# Reading a nanobody interface on an Arm DNA-binding domain

The surface covered by the binder is mostly helical, with a short stretch of strand and some loop alongside, and it mixes acidic, polar and hydrophobic side chains. It belongs to an Arm DNA-binding domain-containing protein from Flavobacteriales. The binder is a 113-residue nanobody. Every structure and every effect on binding described here comes from computation rather than experiment.

Target: MQTSKTFSIHFWLSAAKKKDDIAPLYARITVNGKRAEISLKRYLSVTYWDPIAKRAKPRTPNATALNAYLDQVYADLLECQKQLLSEFKLVTA

Starting nanobody: EVQLVESGGGVVQPGGSLRLSCVASRIIVSRHVMAWYRQTPGNQRDWLATILRGGQTIYADSVKGRFTVSRDNAKNTVYLQMNSLRPEDTALYYCRDISRGYWGQGTLVTVSS

Predicted structure:
């Protein structure tokens, strides 16, 4: 049994809130068992989303702009993780 | 060189509200990841909330739904709105520039009847 949570950042479409194939996009950050979720207030078709890459599929509408936005959010969240790890006991995978 | 000055702390009854302010100098708060922490005697500082460069906000479970972080870029100020305060919220509250690692001096919040 894994007894501790590591830091993780996940982008995902909420299939539960899908309407006409369009779903809202969220980010989840987990640090040492504590979770936080952020609505990104972005929406896209589930067919435009790559759930393995956690990015909009290349050559879909607005993919370049959306993926750049996700990269910036990821960098900000990674910065949060580095500071939390530097201030508290390490969180292992 | 960077200064973060918290204010707005005080004594409040359970169920009450306070708004904390963090005024920054020598940084632009919207270009940094900013956060609020609190500390009780004998304990480590606890992370409460973070506001990202783009204005997205993240909260610890213990304060989600009760606390709101925001900022006013014209005043170079980050806020923490605290509602439904409980005695366990009594602590010294710190503003932090996560991007640079700077801390403010803290503002004391006491929740007691």
């Amino acid at each position: 049994m894994q007894t501790s949570k590591t830091f993780s950042i996940h982008f995902w479409l909420s299939a539960a809130k899908k309407k006409d194939d369009i779903a809202p996009l969220y980010a989840r950050i987990t640090v040492n068992g504590k979770r936080a979720e952020i609505s990104l207030k972005r929406y896209l078709s589930v067919t435009y989303w790559d759930p393995i890459a956690k990015r909009a599929k290349p050559r879909t509408p607005n993919a370049t702009a959306l993926n750049a936005y996700l990269d910036q959010v990821y960098a900000d969240l990674l910065e949060c993780q580095k500071q939390l790890l530097s201030e508290f006991k390490l969180v292992t995978a | 060189e960077v200064q973060l000055v918290e204010s707005g702390g005080g004594v409040v009854q359970p169920g009450g509200s306070l708004r904390l302010s963090c005024v920054a100098s020598r940084i632009i708060v919207s270009r940094h990841v900013m956060a609020w922490y609190r500390q009780t005697p004998g304990n480590q500082r606890d992370w409460l909330a973070t506001i990202l460069r783009g204005g997205q906000t993240i909260y610890a479970d213990s304060v989600k739904g009760r606390f709101t972080v925001s900022r006013d870029n014209a005043k170079n100020t980050v806020y923490l709105q605290m509602n439904s305060l409980r005695p366990e919220d009594t602590a010294l509250y710190y503003c932090r520039d996560i991007s640079r690692g700077y801390w403010g001096q803290g503002t004391l919040v006491t929740v007691s009847s």

Numbering runs sequentially along each chain, without an antibody scheme. At the start, CDR2 lies against the target's I38, Y69, D76, L77 and C80, with its R53 forming salt bridges to D76 and E79. CDR3 reaches the target's E79, Q83 and E87. All changes are in the nanobody, and each mutant is compared with the incumbent, the best design so far.

## 1. Q56L

Q56L scores above the starting design and becomes the incumbent. In CDR2, the glutamine rests on the target's I38 and hydrogen-bonds to Y69, whereas the leucine packs against the target's L40. Covering this hydrophobic patch with a nonpolar side chain seems to be worth more than the lost hydrogen bond.

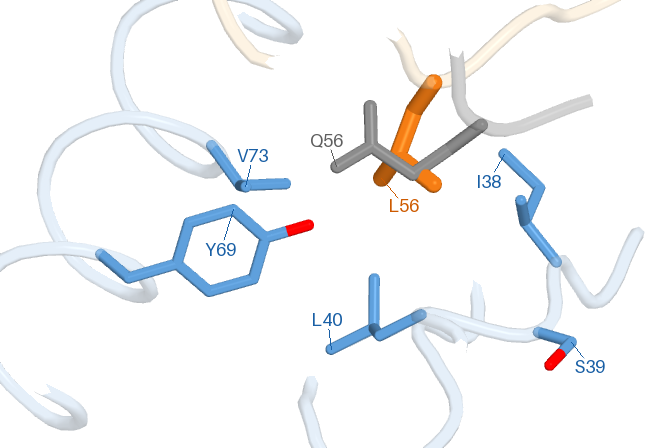
Q56L near target I38, L40, Y69 and V73, with the old side chain gray, the new one orange and target residues blue. Each close-up shows one of several predicted models, with close polar atoms joined by dashes; the discussion ignores those that don't recur across predictions.

## 2. G54P

The predicted effect of G54P is positive, so it is carried forward. The CDR2 glycine only grazes the target's D76, while proline lies against Y69 and Q72. Its ring supplies a compact packing surface and may also stiffen the loop in a useful shape.

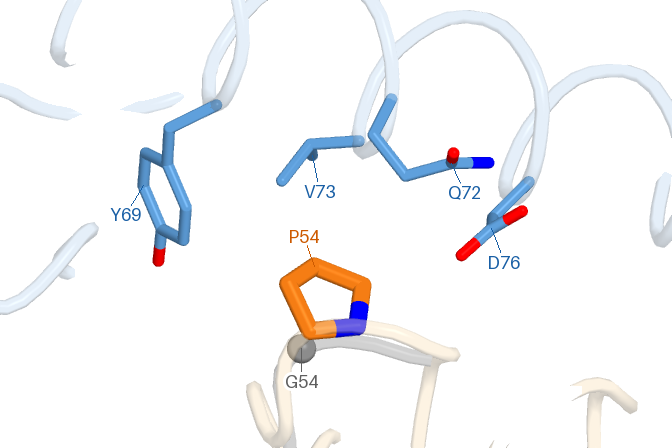
G54P beside target Y69, Q72, V73 and D76.

## 3. I98T

I98T scores level with the incumbent and is not kept. The CDR3 isoleucine packs on the target's C80 and Q83, and the smaller threonine only brushes E79 and Q83. That packing apparently contributes little.

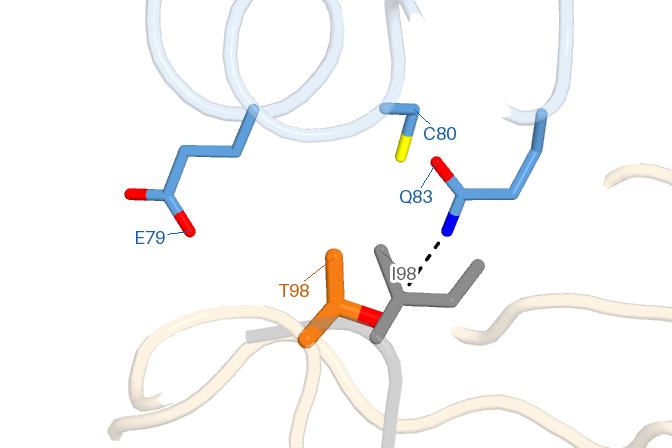
I98T with target E79, C80 and Q83.

## 4. H32N

For H32N the predicted effect is neutral, and the incumbent stays. Neither histidine nor asparagine at this CDR1 position makes a lasting contact with the target, which fits the result.

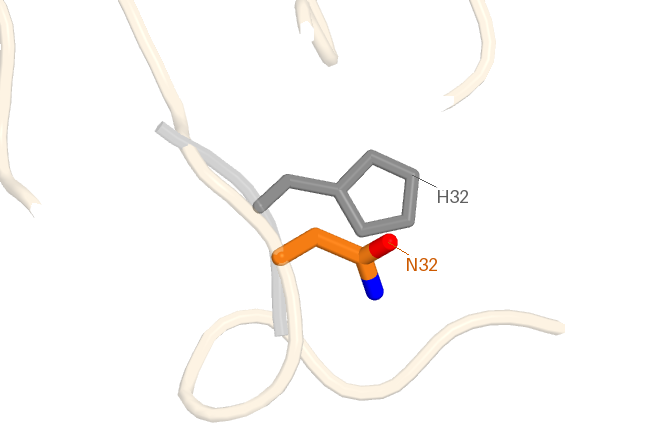
H32N, with no target residue close enough to draw.

## 5. V33H + L52Y + R53L + P54A

V33H + L52Y + R53L + P54A scores far below the incumbent. The binder shifts: position 33 moves from the target's D76 to E79, and Y52 leaves L77 to contact D76, E79, C80 and Q83. A54 touches Q72, V73 and D76 but loses Y69.

L53 keeps the backbone hydrogen bond to the target's D76 but cannot form arginine's salt bridges, and the binder's L56 and I58 come away from I38. Lost charge pairing and displaced packing are both plausible causes, though no single change can be blamed.

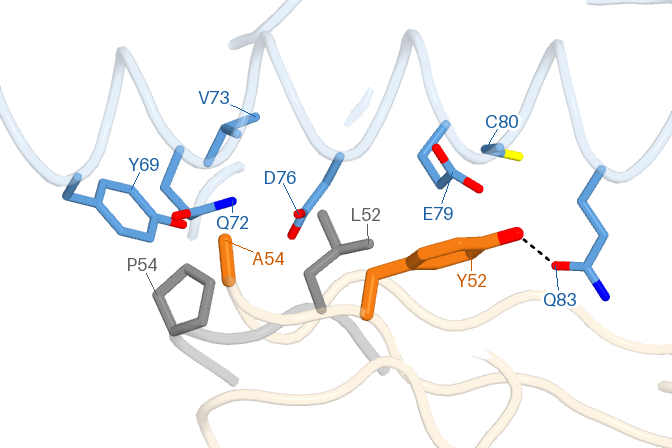
L52Y and P54A among target Y69, Q72, D76, E79, C80 and Q83.

## 6. L52E

L52E has a strongly negative predicted effect. The CDR2 leucine packs against the target's D76 and L77, but with glutamate no reliable binding arrangement emerges. A carboxylate here would probably be partly buried next to the negative charge of D76.

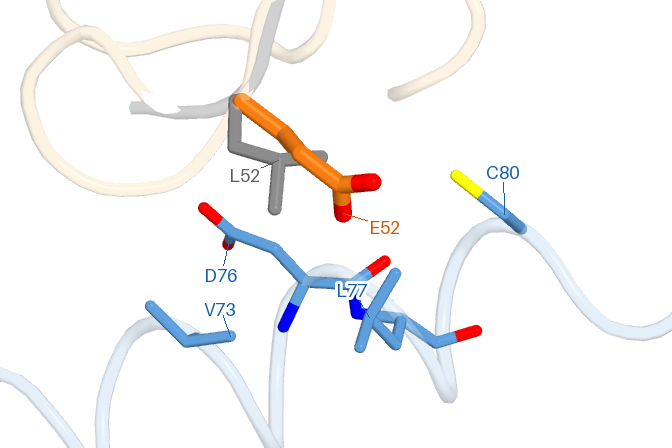
L52E laid onto the earlier design's pose, near target V73, D76, L77 and C80.

## 7. V33K + P54L + T57K + R96D

With V33K + P54L + T57K + R96D, the mutant scores far below the incumbent. Its placement is uncertain, so only the old contacts can guide us. V33 rests on the target's D76, P54 on Y69 and Q72, and T57 skims I38, while R96 bonds to Q83 and E87. Aspartate at 96 could repel the target's E87, but that is only one possible cause.

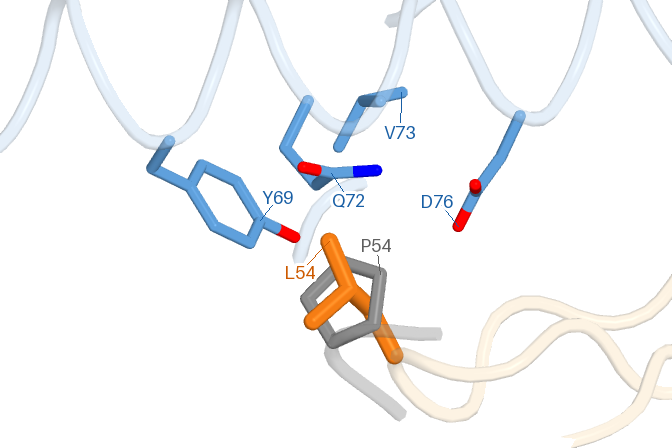
P54L with target Y69, Q72, V73 and D76.

## 8. L52M

L52M scores about even with the incumbent, which is retained. Methionine covers the target's D76 and L77 just as leucine does. A flexible, nonpolar side chain of similar volume appears to serve equally well.

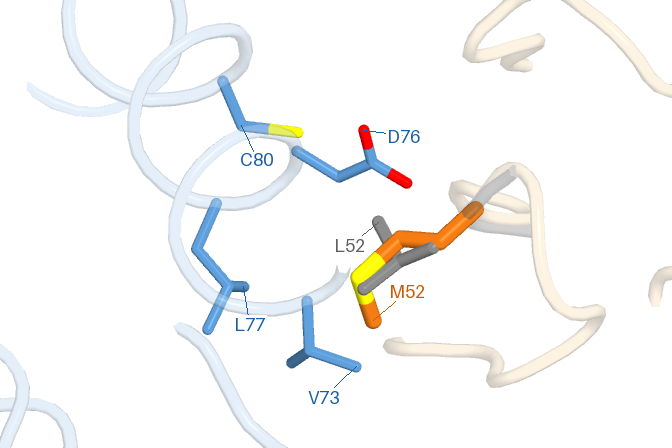
L52M near target V73, D76, L77 and C80.

## 9. P54R

The predicted effect of P54R is strongly negative. Arginine still lies against the target's Y69 and Q72, so the contacts do not explain the drop. Losing proline's backbone constraint, or accommodating a long charged chain, may be the cost.

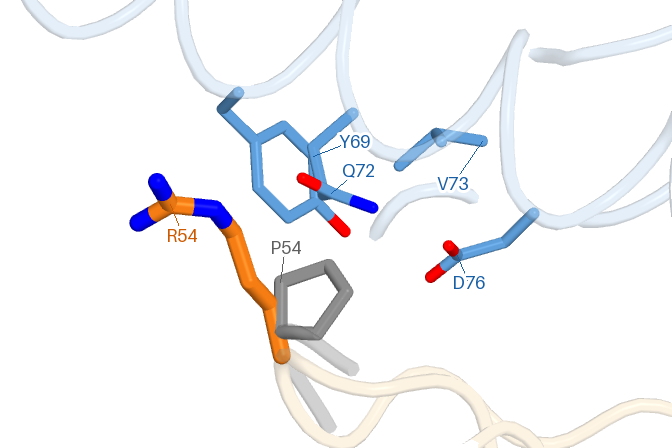
P54R beside target Y69, Q72, V73 and D76.

## 10. L56F

L56F scores below the incumbent. Leucine and phenylalanine both pack on the target's I38, L40 and V73, and the binder's L52 even gains contact with V73. The contacts leave the loss unexplained, although a rigid, flat ring may fit this patch less comfortably.

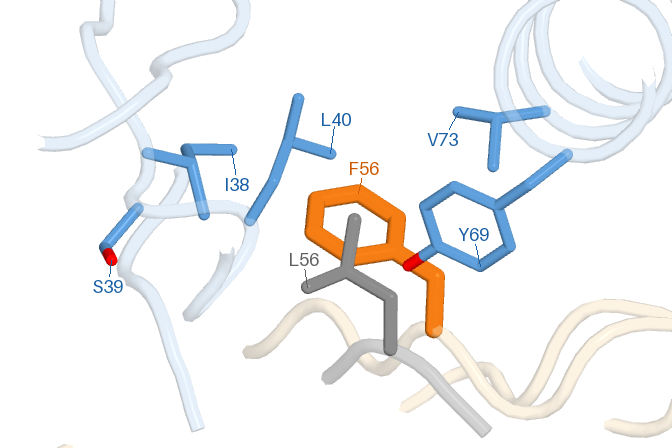
L56F with target I38, L40, Y69 and V73.

## 11. L56Y

For L56Y, the predicted effect is large and negative. Leucine's contacts with the target's I38, L40 and V73 give way to a complex that cannot be modelled with confidence. Tyrosine shares phenylalanine's bulk and adds a hydroxyl, which may be hard to satisfy among nonpolar neighbours.

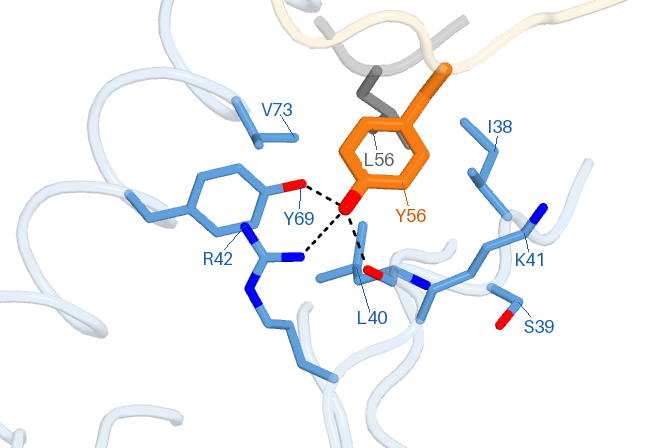
L56Y near target I38, L40, K41, R42, Y69 and V73.

## 12. V33H + I58F + I98H + S99Y

V33H + I58F + I98H + S99Y scores far below the incumbent and has no dependable placement. In the incumbent, V33 meets the target's D76, I58 meets I38, I98 meets C80 and Q83, and S99 hydrogen-bonds to E79. Each becomes an aromatic ring, so crowding is a reasonable guess, though its location is unknown.

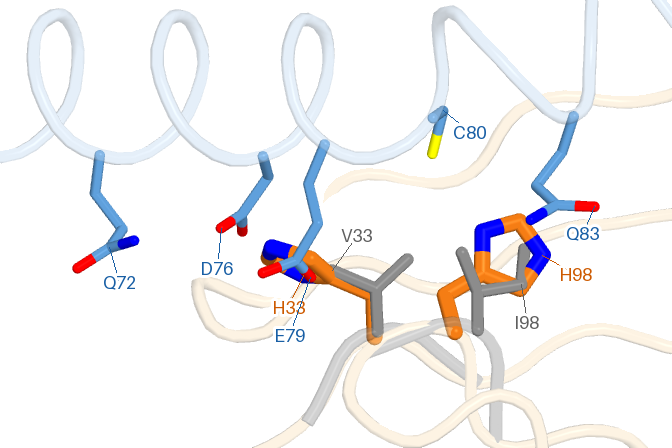
V33H and I98H laid onto the earlier design's pose, near target D76, E79, C80 and Q83.

## 13. L52V

L52V also scores far below the incumbent. The model no longer settles on a binding arrangement. Valine is nonpolar, but it is shorter and branches next to the backbone, so it may not reach the target's D76 and L77 as leucine and methionine do. Hydrophobicity alone seems insufficient.

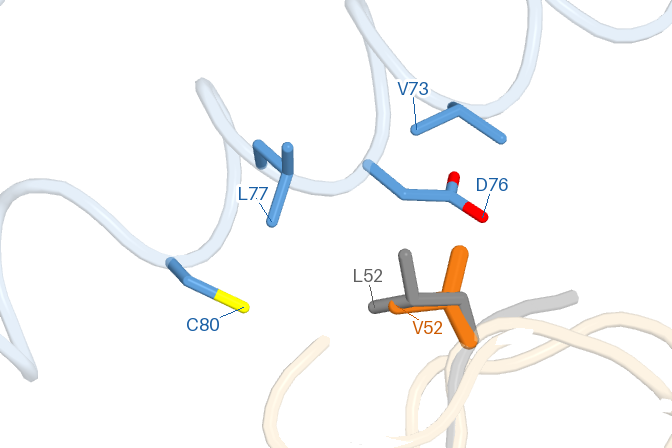
L52V laid onto the earlier design's pose, with target V73, D76, L77 and C80.

## 14. H32N + R96S + I98T + R100N

The predicted effect of H32N + R96S + I98T + R100N is positive, and all four changes enter the incumbent. In CDR3, S96 gives up arginine's hydrogen bond to the target's Q83 and its salt bridge to E87. T98 now hydrogen-bonds to Q83, as does the binder's T50 in CDR2. Positions 32 and 100 make no stable target contact before or after.

Removing the long arginine may let these small hydroxyl groups engage Q83. Since H32N and I98T are each neutral alone, the gain presumably involves R96S, R100N or the combination.

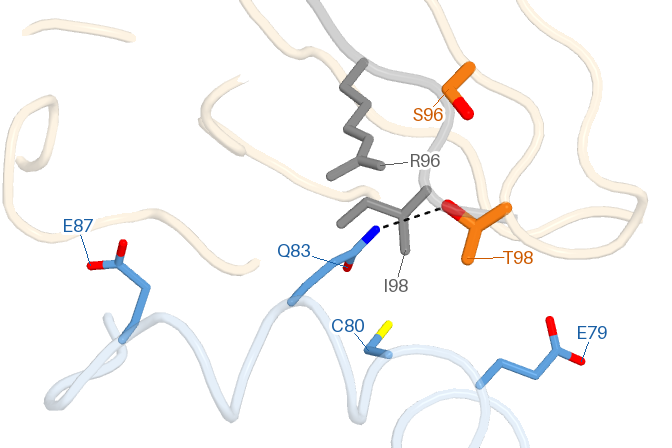
I98T and R96S with target E79, C80, Q83 and E87.

## 15. R31S + P54L + L56Q + T98I

R31S + P54L + L56Q + T98I scores below the new incumbent. Position 31 stays clear of the target, and L54 keeps proline's partners, Y69 and Q72. Q56 trades packing on the target's L40 and V73 for a hydrogen bond to Y69. Both I98 and the binder's T50 lack the hydrogen bond to Q83, and R53 loses contact with Q72. The result agrees with the earlier preference for leucine at 56, without isolating it.

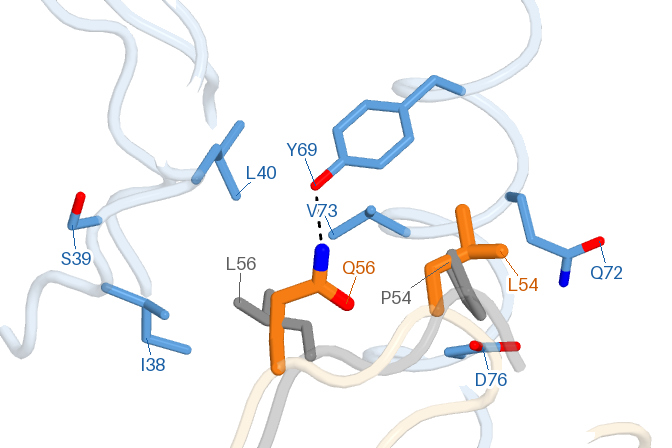
L56Q and P54L near target I38, L40, Y69, Q72 and V73.

## 16. T50I + I58S + Y59S + T98S

T50I + I58S + Y59S + T98S has a negative predicted effect. The binder shifts, with I50 packing on the target's C80 instead of bonding to Q83. S58 keeps I38, loses C80 and hydrogen-bonds to the backbone of the target's E37, while S59 grazes A36. S98 retains the bond to Q83 and touches C80.

The binder's S96 and W103 gain contact with Q83, but its framework W47 leaves Q83 and E87 for A36. The new contacts apparently fail to repay those given up.

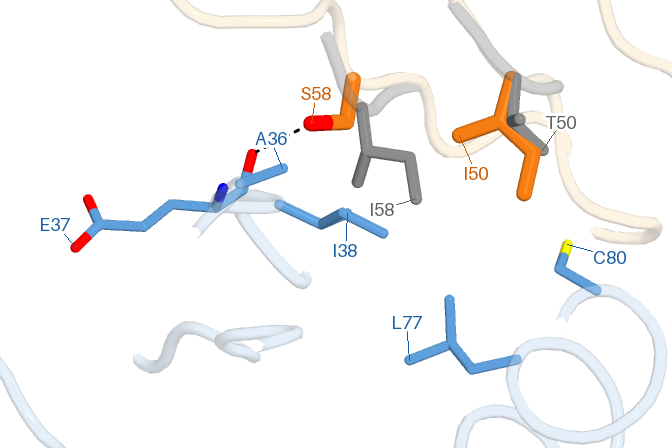
I58S and T50I, with the old binder laid onto the new pose, near target A36, E37, I38, L77 and C80.

## 17. V33L + P54F + L56Q + S99N

V33L + P54F + L56Q + S99N scores far below the incumbent. L33 extends from the target's D76 to E79, F54 stays on Y69 and Q72, and N99 bonds to the backbone of E79 in place of serine's hydrogen bond to that residue. Q56 again exchanges L40 and V73 for Y69, and the binder's T50 and R53 lose Q83 and Q72 respectively. Larger side chains may disturb the fit, on top of the likely cost at 56.

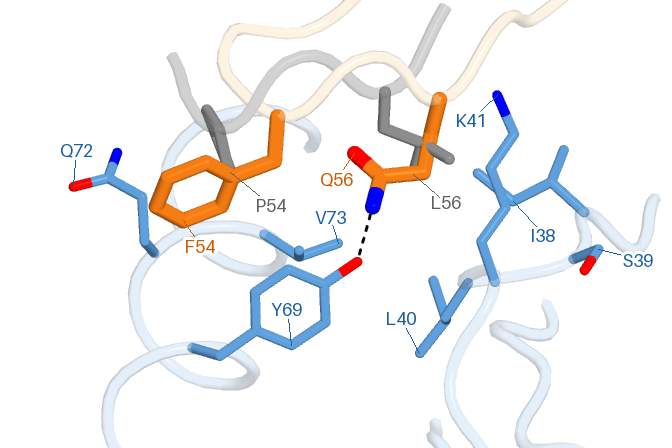
L56Q and P54F with target I38, L40, Y69, Q72 and V73.

## 18. L52I + P54Y + L56R + S99K

The predicted effect of L52I + P54Y + L56R + S99K is strongly negative. No trustworthy complex is obtained. The changes replace side chains that pack on the target's D76, L77, Y69, Q72, L40 and V73, along with the serine bonded to E79. Isoleucine branches like valine, and arginine brings charge to a nonpolar patch, but their individual effects are unknown.

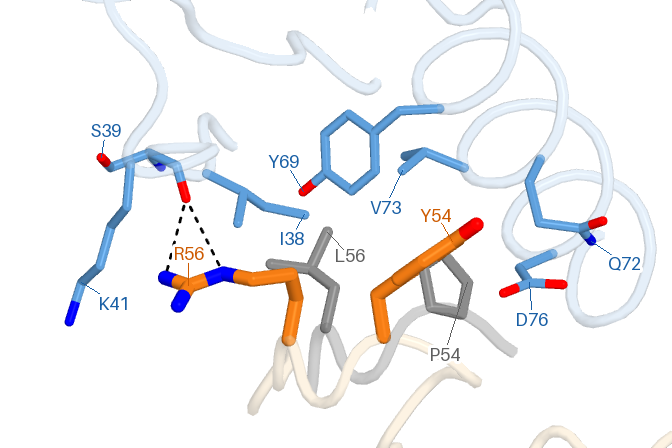
L56R and P54Y near target I38, K41, Y69, Q72, V73 and D76.

## The final design and what the target wants

The best design is mutant 14, which differs from the start by H32N + G54P + Q56L + R96S + I98T + R100N. It scores far above the starting nanobody, and its interface is predicted with confidence.

Final nanobody: EVQLVESGGGVVQPGGSLRLSCVASRIIVSRNVMAWYRQTPGNQRDWLATILRPGLTIYADSVKGRFTVSRDNAKNTVYLQMNSLRPEDTALYYCSDTSNGYWGQGTLVTVSS

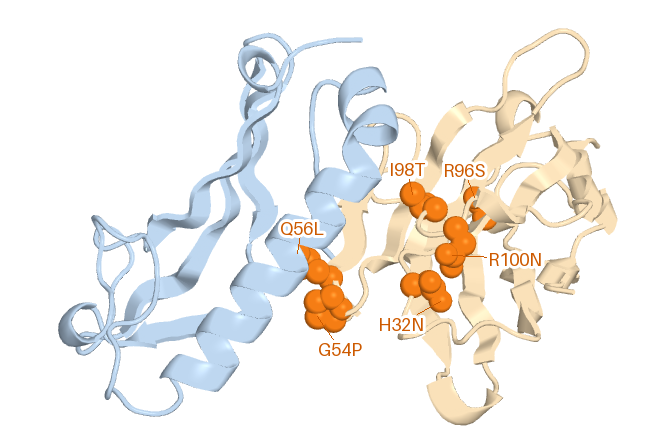
The final complex, with the target pale blue, the binder pale orange and side chains that differ from the start as orange spheres.

The predictions favor a closely fitted CDR2: leucine or methionine at 52 against the target's D76 and L77, proline at 54 against Y69 and Q72, and leucine at 56 on L40 and V73. The binder's R53 pairs with the acidic D76 and E79, while V33 packs on D76 and I58 on I38 and C80. These three are changed only in combinations, so their importance is less certain.

Further along the helix, the favored design offers hydroxyl groups. The binder's Y37, T50 and T98 hydrogen-bond to the target's Q83, and S99 to E79. A salt bridge from 96 to the target's E87 appears dispensable. That glutamate meets the framework W47 and the backbone of D61, although D61 also places a like charge nearby.

The predictions argue against glutamate or valine at 52, arginine at 54, aromatic rings at 56 and, more tentatively, enlarging several interface side chains at once.